# Nanobody substitutions against a CBS domain-containing protein from Desulfobacterales

Target sequence: MESCKVKTVLMPFSSGVSLDYAVTPEDRLTHAVQLMLLYGINRIAVVKNGHPMGIVRLDDALEKLGLKKYV

Starting nanobody, numbered sequentially rather than by an antibody scheme: EVQLVESGGGLVQPGGSLRLSCAASGRIFGGGVMGWYRQAPGKGRELVAGIMVSVSIAGYADSVKGRFTISRDNAKNTLYLQMNSLRPEDTAVYYCAFRKKFATSPSDSSYDYWGQGTLVTVSS

Predicted structure:
Amino acid sequence: MESCKVKTVLMPFSSGVSLDYAVTPEDRLTHAVQLMLLYGINRIAVVKNGHPMGIVRLDDALEKLGLKKYV
Amino acid sequence: EVQLVESGGGLVQPGGSLRLSCAASGRIFGGGVMGWYRQAPGKGRELVAGIMVSVSIAGYADSVKGRFTISRDNAKNTLYLQMNSLRPEDTAVYYCAFRKKFATSPSDSSYDYWGQGTLVTVSS
């Protein structure tokens, strides 16, 4: 798996996303996906040095990683 | 609709290994997540690991990373949890669960189906 970063799929904030569960722009995208799977959420906040940057959507992350398969 | 039955629990010494199985009956949707939770005596139920049904990517709680591995055999409709380097604090009832849809917030997150649980005791 290539070292793809969260920042490559960063999206603006959307409603309902908790800042209590966050990753950084420099985290590996696979890490963000793993947290979303663990918590059962379809998006996760992106924060840098305490500053909200946006979100990553699970579907976008999976597509970027070449893992999007829904049957 | 969906039934989940765990097995493979037991008594093991610290440092030992166990493999838990979760046999599923009924339809497991490809867009969903199967997972393992555990509940120690006197504590709340905690997330251990989850895996997407249609792909081989998994998430793990920090307390088990590097020691536990979740996997799935689609042909047998069975979810596994390989537990290595077990510690006394891993003692708990382990539950298999299946979620069809994701939530926007963890507070709205719940699994749609749960197994009855299998007891794992790690005793020195």

All structures and outcomes described here are computed predictions, and none has been verified by measurement.

## The CDR loops around the binding site

With S54G in CDR2, predicted binding improves over the parent (the best design so far, here the starting nanobody). Binder Ser54 only grazes target Tyr70, and glycine does the same, so the contacts do not explain the gain. Glycine tolerates backbone angles that other residues resist and may let the loop settle more comfortably. This candidate becomes the parent.

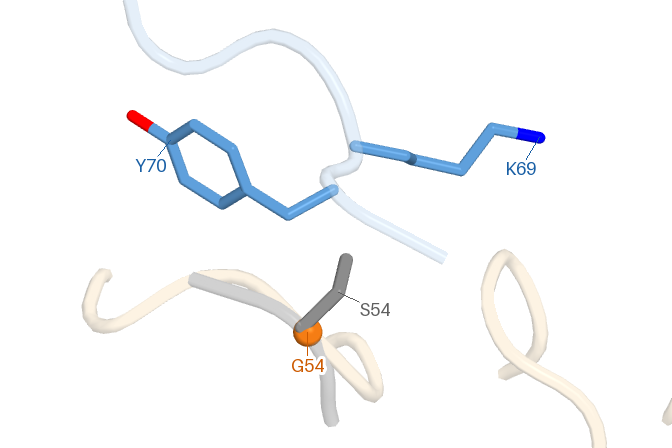
Close-up of S54G near target Lys69 and Tyr70, with the old side chain in gray, the new one in orange and target residues in blue. Here and below, any dashes link polar atoms that lie close in one sampled model; the description keeps to bonds found in a majority of the models.

Where G31I is made in CDR1, the binder's predicted affinity slips. Binder Gly31 makes only slight contact with target Lys69, and with isoleucine the complex cannot be modelled reliably. A branched side chain may crowd this spot or restrict a backbone that relies on glycine. The parent keeps Gly31.

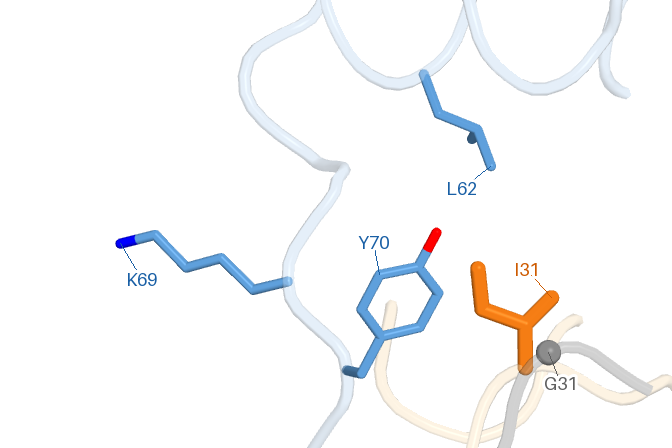
Close-up of G31I with target Leu62, Lys69 and Tyr70.

Compared with the parent, P106S in CDR3 gives weaker predicted binding. The ring of binder Pro106 rests against target Tyr21, Tyr39 and Ile41, whereas the serine candidate has no dependable binding geometry. Proline offers a compact nonpolar surface to these aromatic and aliphatic side chains while also stiffening the loop. Serine probably gives up both advantages, and Pro106 stays.

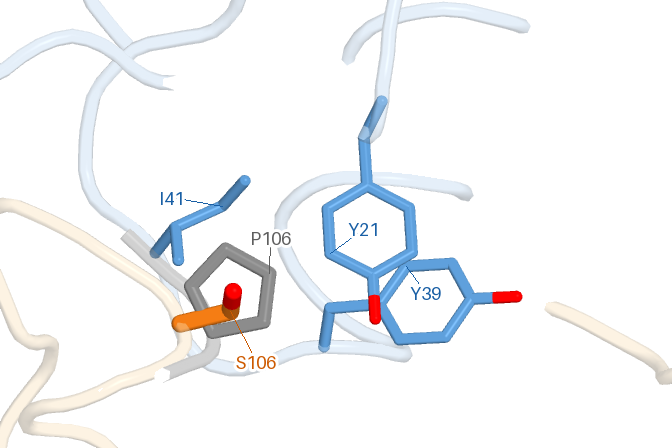
Close-up of P106S with target Tyr21, Tyr39 and Ile41.

For the binder carrying I57P in CDR2, the modelled association is disfavored relative to the parent. Binder Ile57 lies against target Val33, Gln34 and Leu67, and its replacement leaves the docking uncertain. Proline has less reach and constrains the backbone, which could disturb the hydrogen bond from neighboring binder Ala58 to target Gln34. Ile57 is retained.

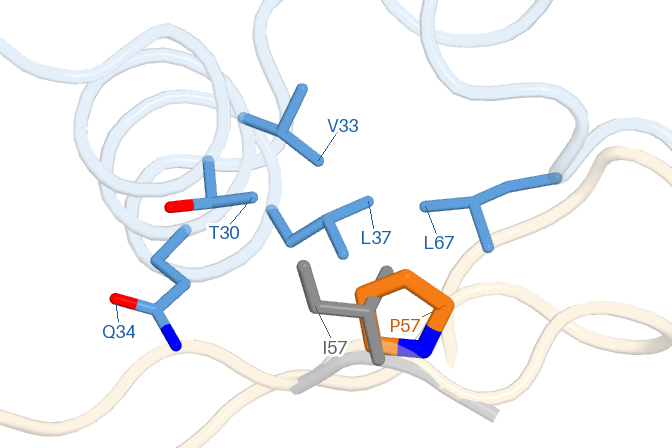
Close-up of I57P with target Thr30, Val33, Gln34, Leu37 and Leu67.

Against the target, the CDR1 candidate G30I is predicted to perform on par with the parent. Binder Gly30 has no persistent contact, while isoleucine reaches target Tyr70. That tyrosine lies near the end of the target chain, where packing may be too exposed or mobile to add much. The substitution is not carried forward.

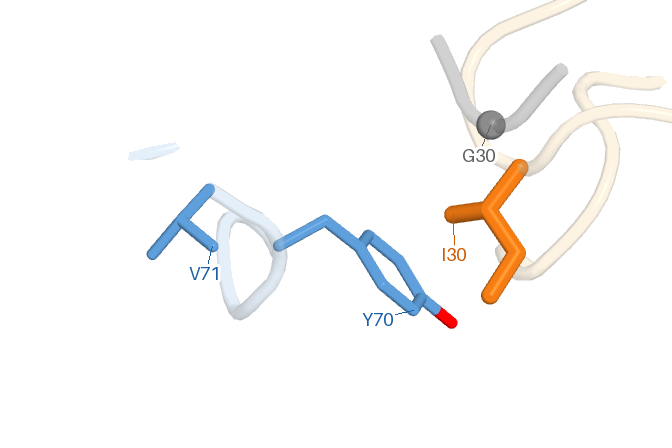
Close-up of G30I with target Tyr70 and Val71.

With G31E, predicted binding weakens. Glutamate could in principle pair with target Lys69, which binder Gly31 brushes, but no trustworthy complex emerges to show such a pairing. Since a charged and a nonpolar replacement both fare worse, the position probably depends on the small size or flexibility of glycine. The parent is unchanged.

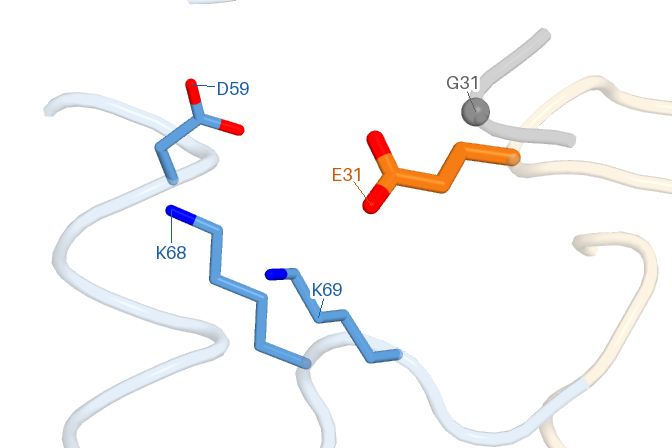
Close-up of G31E with target Asp59, Lys68 and Lys69.

## The surface facing target Leu37 to Gly40

Where G50V is made in CDR2, predicted affinity climbs. Binder Gly50 hardly reaches target Leu37 and Leu38, whereas valine packs against both, plausibly filling a gap beside these nonpolar helix residues. Elsewhere, binder Val55 gains contact with target Leu67, and binder Arg99 settles against target Gly40 and hydrogen-bonds to its backbone. Binder Leu47 loses contact with target Tyr39. The new parent carries S54G and G50V.

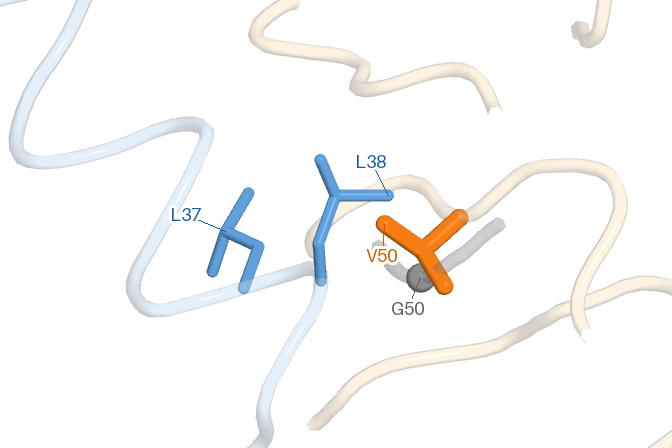
Close-up of G50V with target Leu37 and Leu38.

Relative to that parent, V33N in CDR1 together with the reversion V50G gives stronger predicted binding. Binder Val33 lightly touches target Leu37, and asparagine lightly touches both Leu37 and Gly40. The restored Gly50 gives up the packing on target Leu37 and Leu38. Binder Leu47 regains target Tyr39, and binder Arg99 adds a hydrogen bond to the Tyr39 backbone. Meanwhile, binder Met52, Val55 and Ile57 lose contact with target Leu37, Leu67 and Val33, respectively.

This candidate becomes the parent. It differs from the earlier S54G design only by V33N and ranks above it, which points to a benefit from asparagine, perhaps because an amide suits the nearby target backbone. Whether Val50 would also help alongside Asn33 is untested.

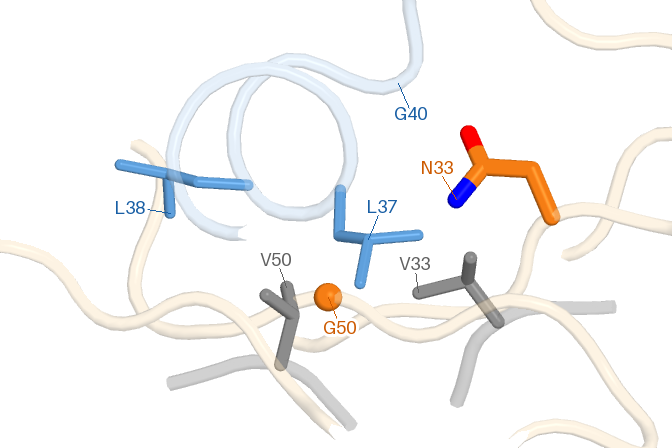
Close-up of V33N and V50G with target Leu37, Leu38 and Gly40.

For the binder carrying Y111W in CDR3, the predicted association is on par with the parent. Binder Tyr111 skims target Tyr39, and the larger tryptophan finds no lasting contact. Binder Met52 picks up target Tyr70, while binder Arg99 loses its hydrogen bond to the Tyr39 backbone. Position 111 appears to contribute little directly, and the parent keeps tyrosine.

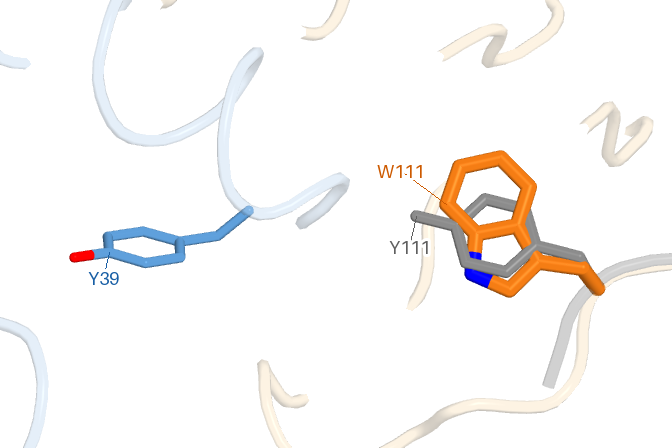
Close-up of Y111W with target Tyr39.

Against the target, the CDR2 candidate G59A is predicted to perform far worse than the parent. Binder Gly59 sits just within reach of target Gln34, Leu37 and Leu38, and the added methyl group presses on Gln34 and Leu38. Binder Asn33 gains packing and a hydrogen bond to the backbone at target Leu37, and binder Val55 reaches target Leu67. However, binder Leu47 and Arg99 lose their links to target Tyr39, and binder Ile57 loses target Gln34.

The target helix probably approaches so closely here that even a methyl group shifts the surrounding interface. Gly59 is retained.

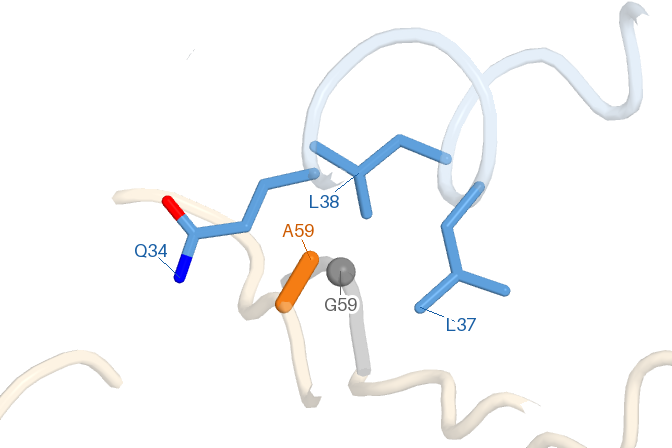
Close-up of G59A with target Gln34, Leu37 and Leu38.

With G50D and A58L together in CDR2, predicted binding weakens sharply. In the parent, binder Gly50 faces target Leu37 and Leu38, and the backbone of binder Ala58 hydrogen-bonds to target Gln34. The candidate cannot be placed on the target with confidence. Aspartate may bury a charge against the leucines, and the bulkier Leu58 may disturb the backbone contact, but the two effects cannot be separated. Neither substitution is kept.

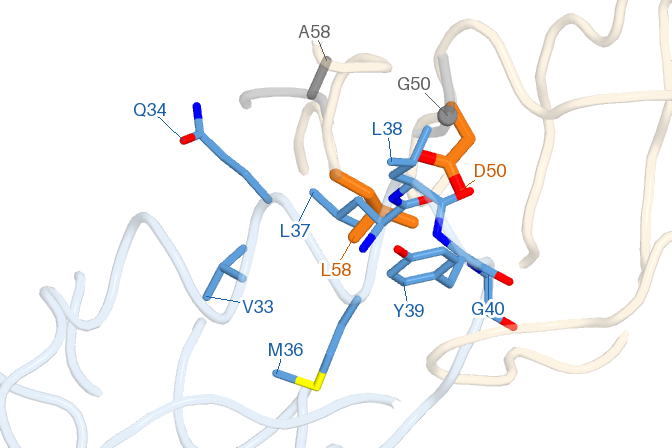
Close-up of G50D and A58L, with the candidate laid onto the parent's pose, near target Gln34, Leu37, Leu38 and Tyr39.

Where F102L is made in CDR3, predicted affinity falls. Binder Phe102 spans target Leu37, Gly40, Ile41, Asn42 and Leu58. Leucine keeps the stretch from Gly40 to Asn42 but reaches neither target leucine, suggesting that the site needs the length and broad face of the aromatic ring. New contacts from binder Asn33 and Ile57 do not compensate. Other losses include binder Met52 against target Leu62 and the hydrogen bond from binder Arg99 to target Gly40. Phe102 stays.

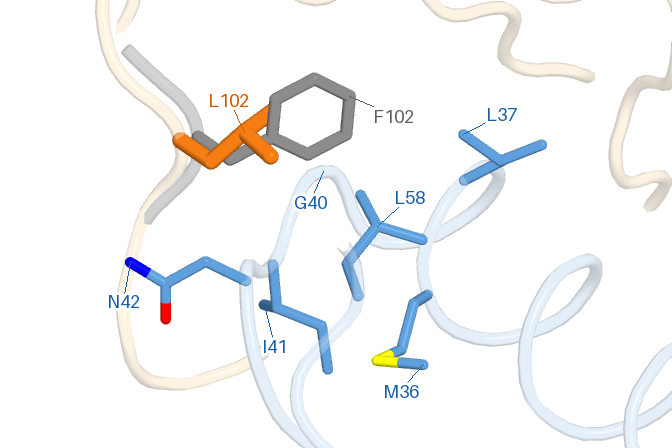
Close-up of F102L with target Leu37, Gly40, Ile41, Asn42 and Leu58.

Compared with the parent, G59F in CDR2 combined with R99S in CDR3 gives far weaker predicted binding. No reliable complex is obtained. Phenylalanine adds a large ring beside target Gln34, Leu37 and Leu38, where even alanine is poorly tolerated. Serine is likely too short to reproduce the hydrogen bonds from binder Arg99 to the backbone of target Tyr39 and Gly40. Either substitution could be responsible, and neither is adopted.

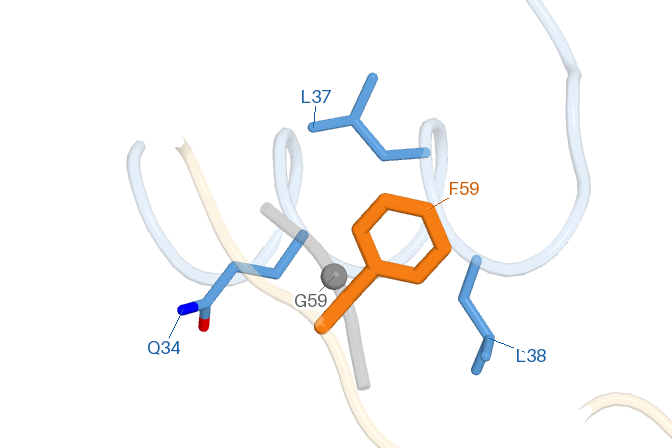
Close-up of G59F with target Gln34, Leu37 and Leu38.

For the binder carrying N33D in CDR1, the predicted association is strongly disfavored relative to the parent. Asparagine and aspartate both touch target Leu37 and Gly40 only lightly, so the contacts do not account for the drop. The two are similar in shape, but aspartate is charged and cannot donate a side-chain hydrogen bond. A partly buried negative charge near the target's backbone carbonyls is a plausible cause. The parent keeps Asn33.

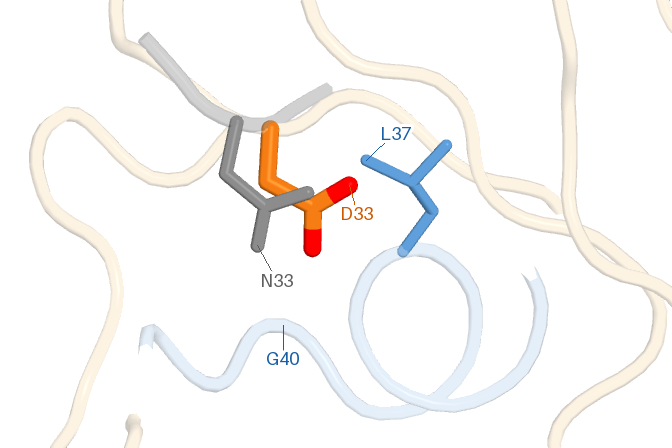
Close-up of N33D with target Leu37 and Gly40.

## The outer edges of CDR1 and CDR3

Against the target, the candidate with G30F in CDR1 and I51L in CDR2 is predicted to perform about as well as the parent. Binder Gly30 grazes target Val71, whereas phenylalanine lies against target Tyr70. At binder position 51, either side chain makes only marginal contact with target Leu37. As with G30I, reaching Tyr70 brings no evident advantage, although opposing effects of the two substitutions cannot be excluded. The parent is unchanged.

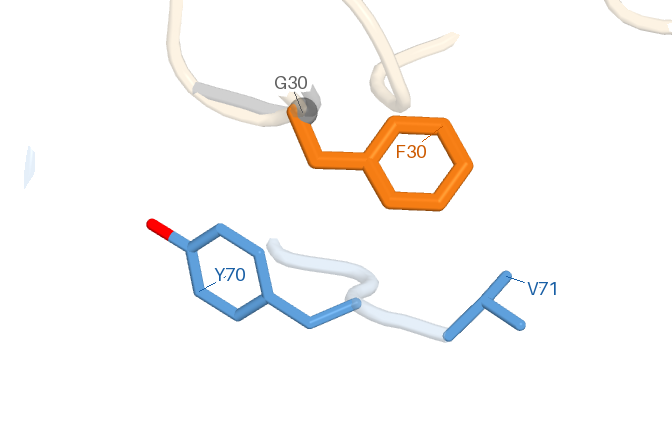
Close-up of G30F with target Tyr70 and Val71.

With T104G and S105N in CDR3, predicted binding holds steady. Binder Thr104 packs against target Arg43, and glycine replaces this with a hydrogen bond from its backbone. Binder Ser105 only brushes target Ile41, while the longer asparagine hydrogen-bonds to the backbone of target Gly16 and Ser18. These bonds may merely offset the lost packing, or replace bonds that the same groups would make with water. The pair is not carried forward.

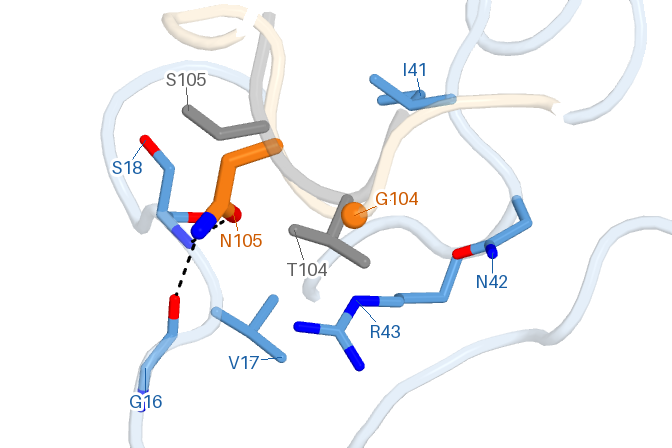
Close-up of T104G and S105N with target Gly16, Ser18, Ile41 and Arg43.

## The backbone at the end of the target helix

Where R99Q is made in CDR3, predicted affinity drops steeply. Binder Arg99 hydrogen-bonds to the backbone of target Tyr39 and Gly40 and packs against Gly40, while glutamine keeps only the Gly40 interactions. Binder Asn33 and Ser109 gain hydrogen bonds to the backbone of target Leu37 and Tyr39, respectively, and binder Met52 shifts from target Leu58 to Leu37.

The missing bond from position 99 to Tyr39 is unlikely to be the whole explanation, since Y111W loses it at no apparent cost. The positive charge of arginine may also matter, because the carbonyl-rich end of a helix favors a cation. That reading would fit the poor result with nearby N33D as well. Arg99 is retained.

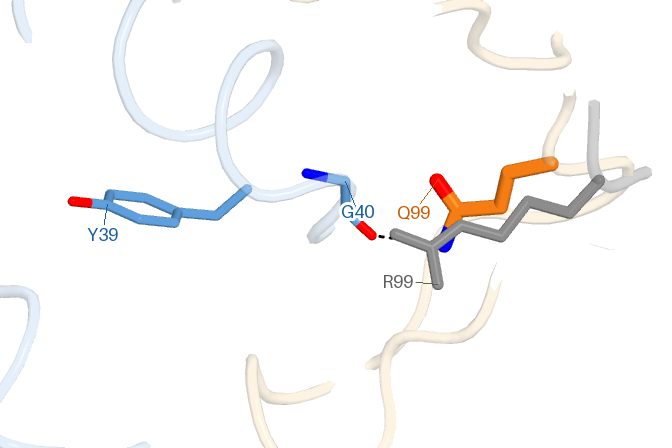
Close-up of R99Q with target Tyr39 and Gly40.

Relative to the parent, G50Q in CDR2 gives weaker predicted binding. Where binder Gly50 scarcely meets target Leu37 and Leu38, glutamine packs on Leu38 and hydrogen-bonds to its backbone. Binder Met52 gains target Tyr70, binder Ile57 moves from target Gln34 to Val33, and binder Arg99 loses its bond to the Tyr39 backbone. Since valine helps in an earlier parent, this space can accept a side chain, but a long polar one seems to fit poorly. Gly50 stays.

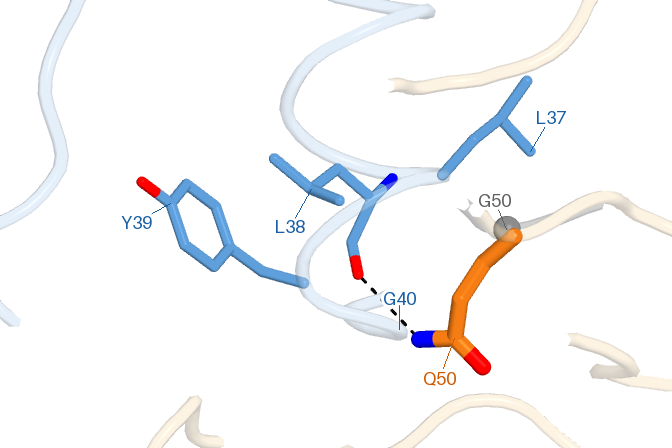
Close-up of G50Q with target Leu37, Leu38, Tyr39 and Gly40.

## The complete interface

The best design overall carries V33N and S54G. It is predicted to bind far better than the starting nanobody, and its interface is modelled with confidence.

Final sequence: EVQLVESGGGLVQPGGSLRLSCAASGRIFGGGNMGWYRQAPGKGRELVAGIMVGVSIAGYADSVKGRFTISRDNAKNTLYLQMNSLRPEDTAVYYCAFRKKFATSPSDSSYDYWGQGTLVTVSS

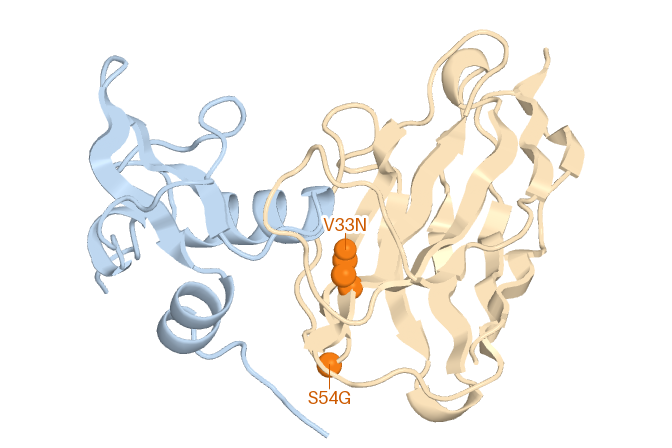
The whole final complex, with the target in pale blue, the binder in pale orange and side chains that differ from the start as orange spheres.

## What the target wants from a binder

The predictions favor a binder that covers the target's nonpolar helix surface and satisfies the backbone just beyond it. In CDR3, they favor an aromatic Phe102 reaching target Leu37 and Leu58, a rigid Pro106 against target Tyr21, Tyr39 and Ile41, and a long, positively charged Arg99 at the backbone of target Tyr39 and Gly40. Main-chain hydrogen bonds from binder Ala103 to target Gly40 and Asn42, and from binder Ala58 to target Gln34, complete the polar contacts.

Aliphatic packing comes from binder Ile57, which covers target Gln34 and Leu67 and is preferred over proline. Binder Leu47 rests on target Leu38 and Tyr39, and binder Met52 and Val55 meet target Leu62, although none of these three is varied.

The predictions also favor glycine at binder positions 31, 54 and 59, a neutral amide at 33, and glycine at 50, where valine helps in the Val33 background. They disfavor even a small side chain at 59, a negative charge at 33, a long polar residue at 50, and shorter replacements at 99 or 102. Extra bulk at binder positions 30 and 111 and new hydrogen bonds from 104 and 105 bring no predicted gain.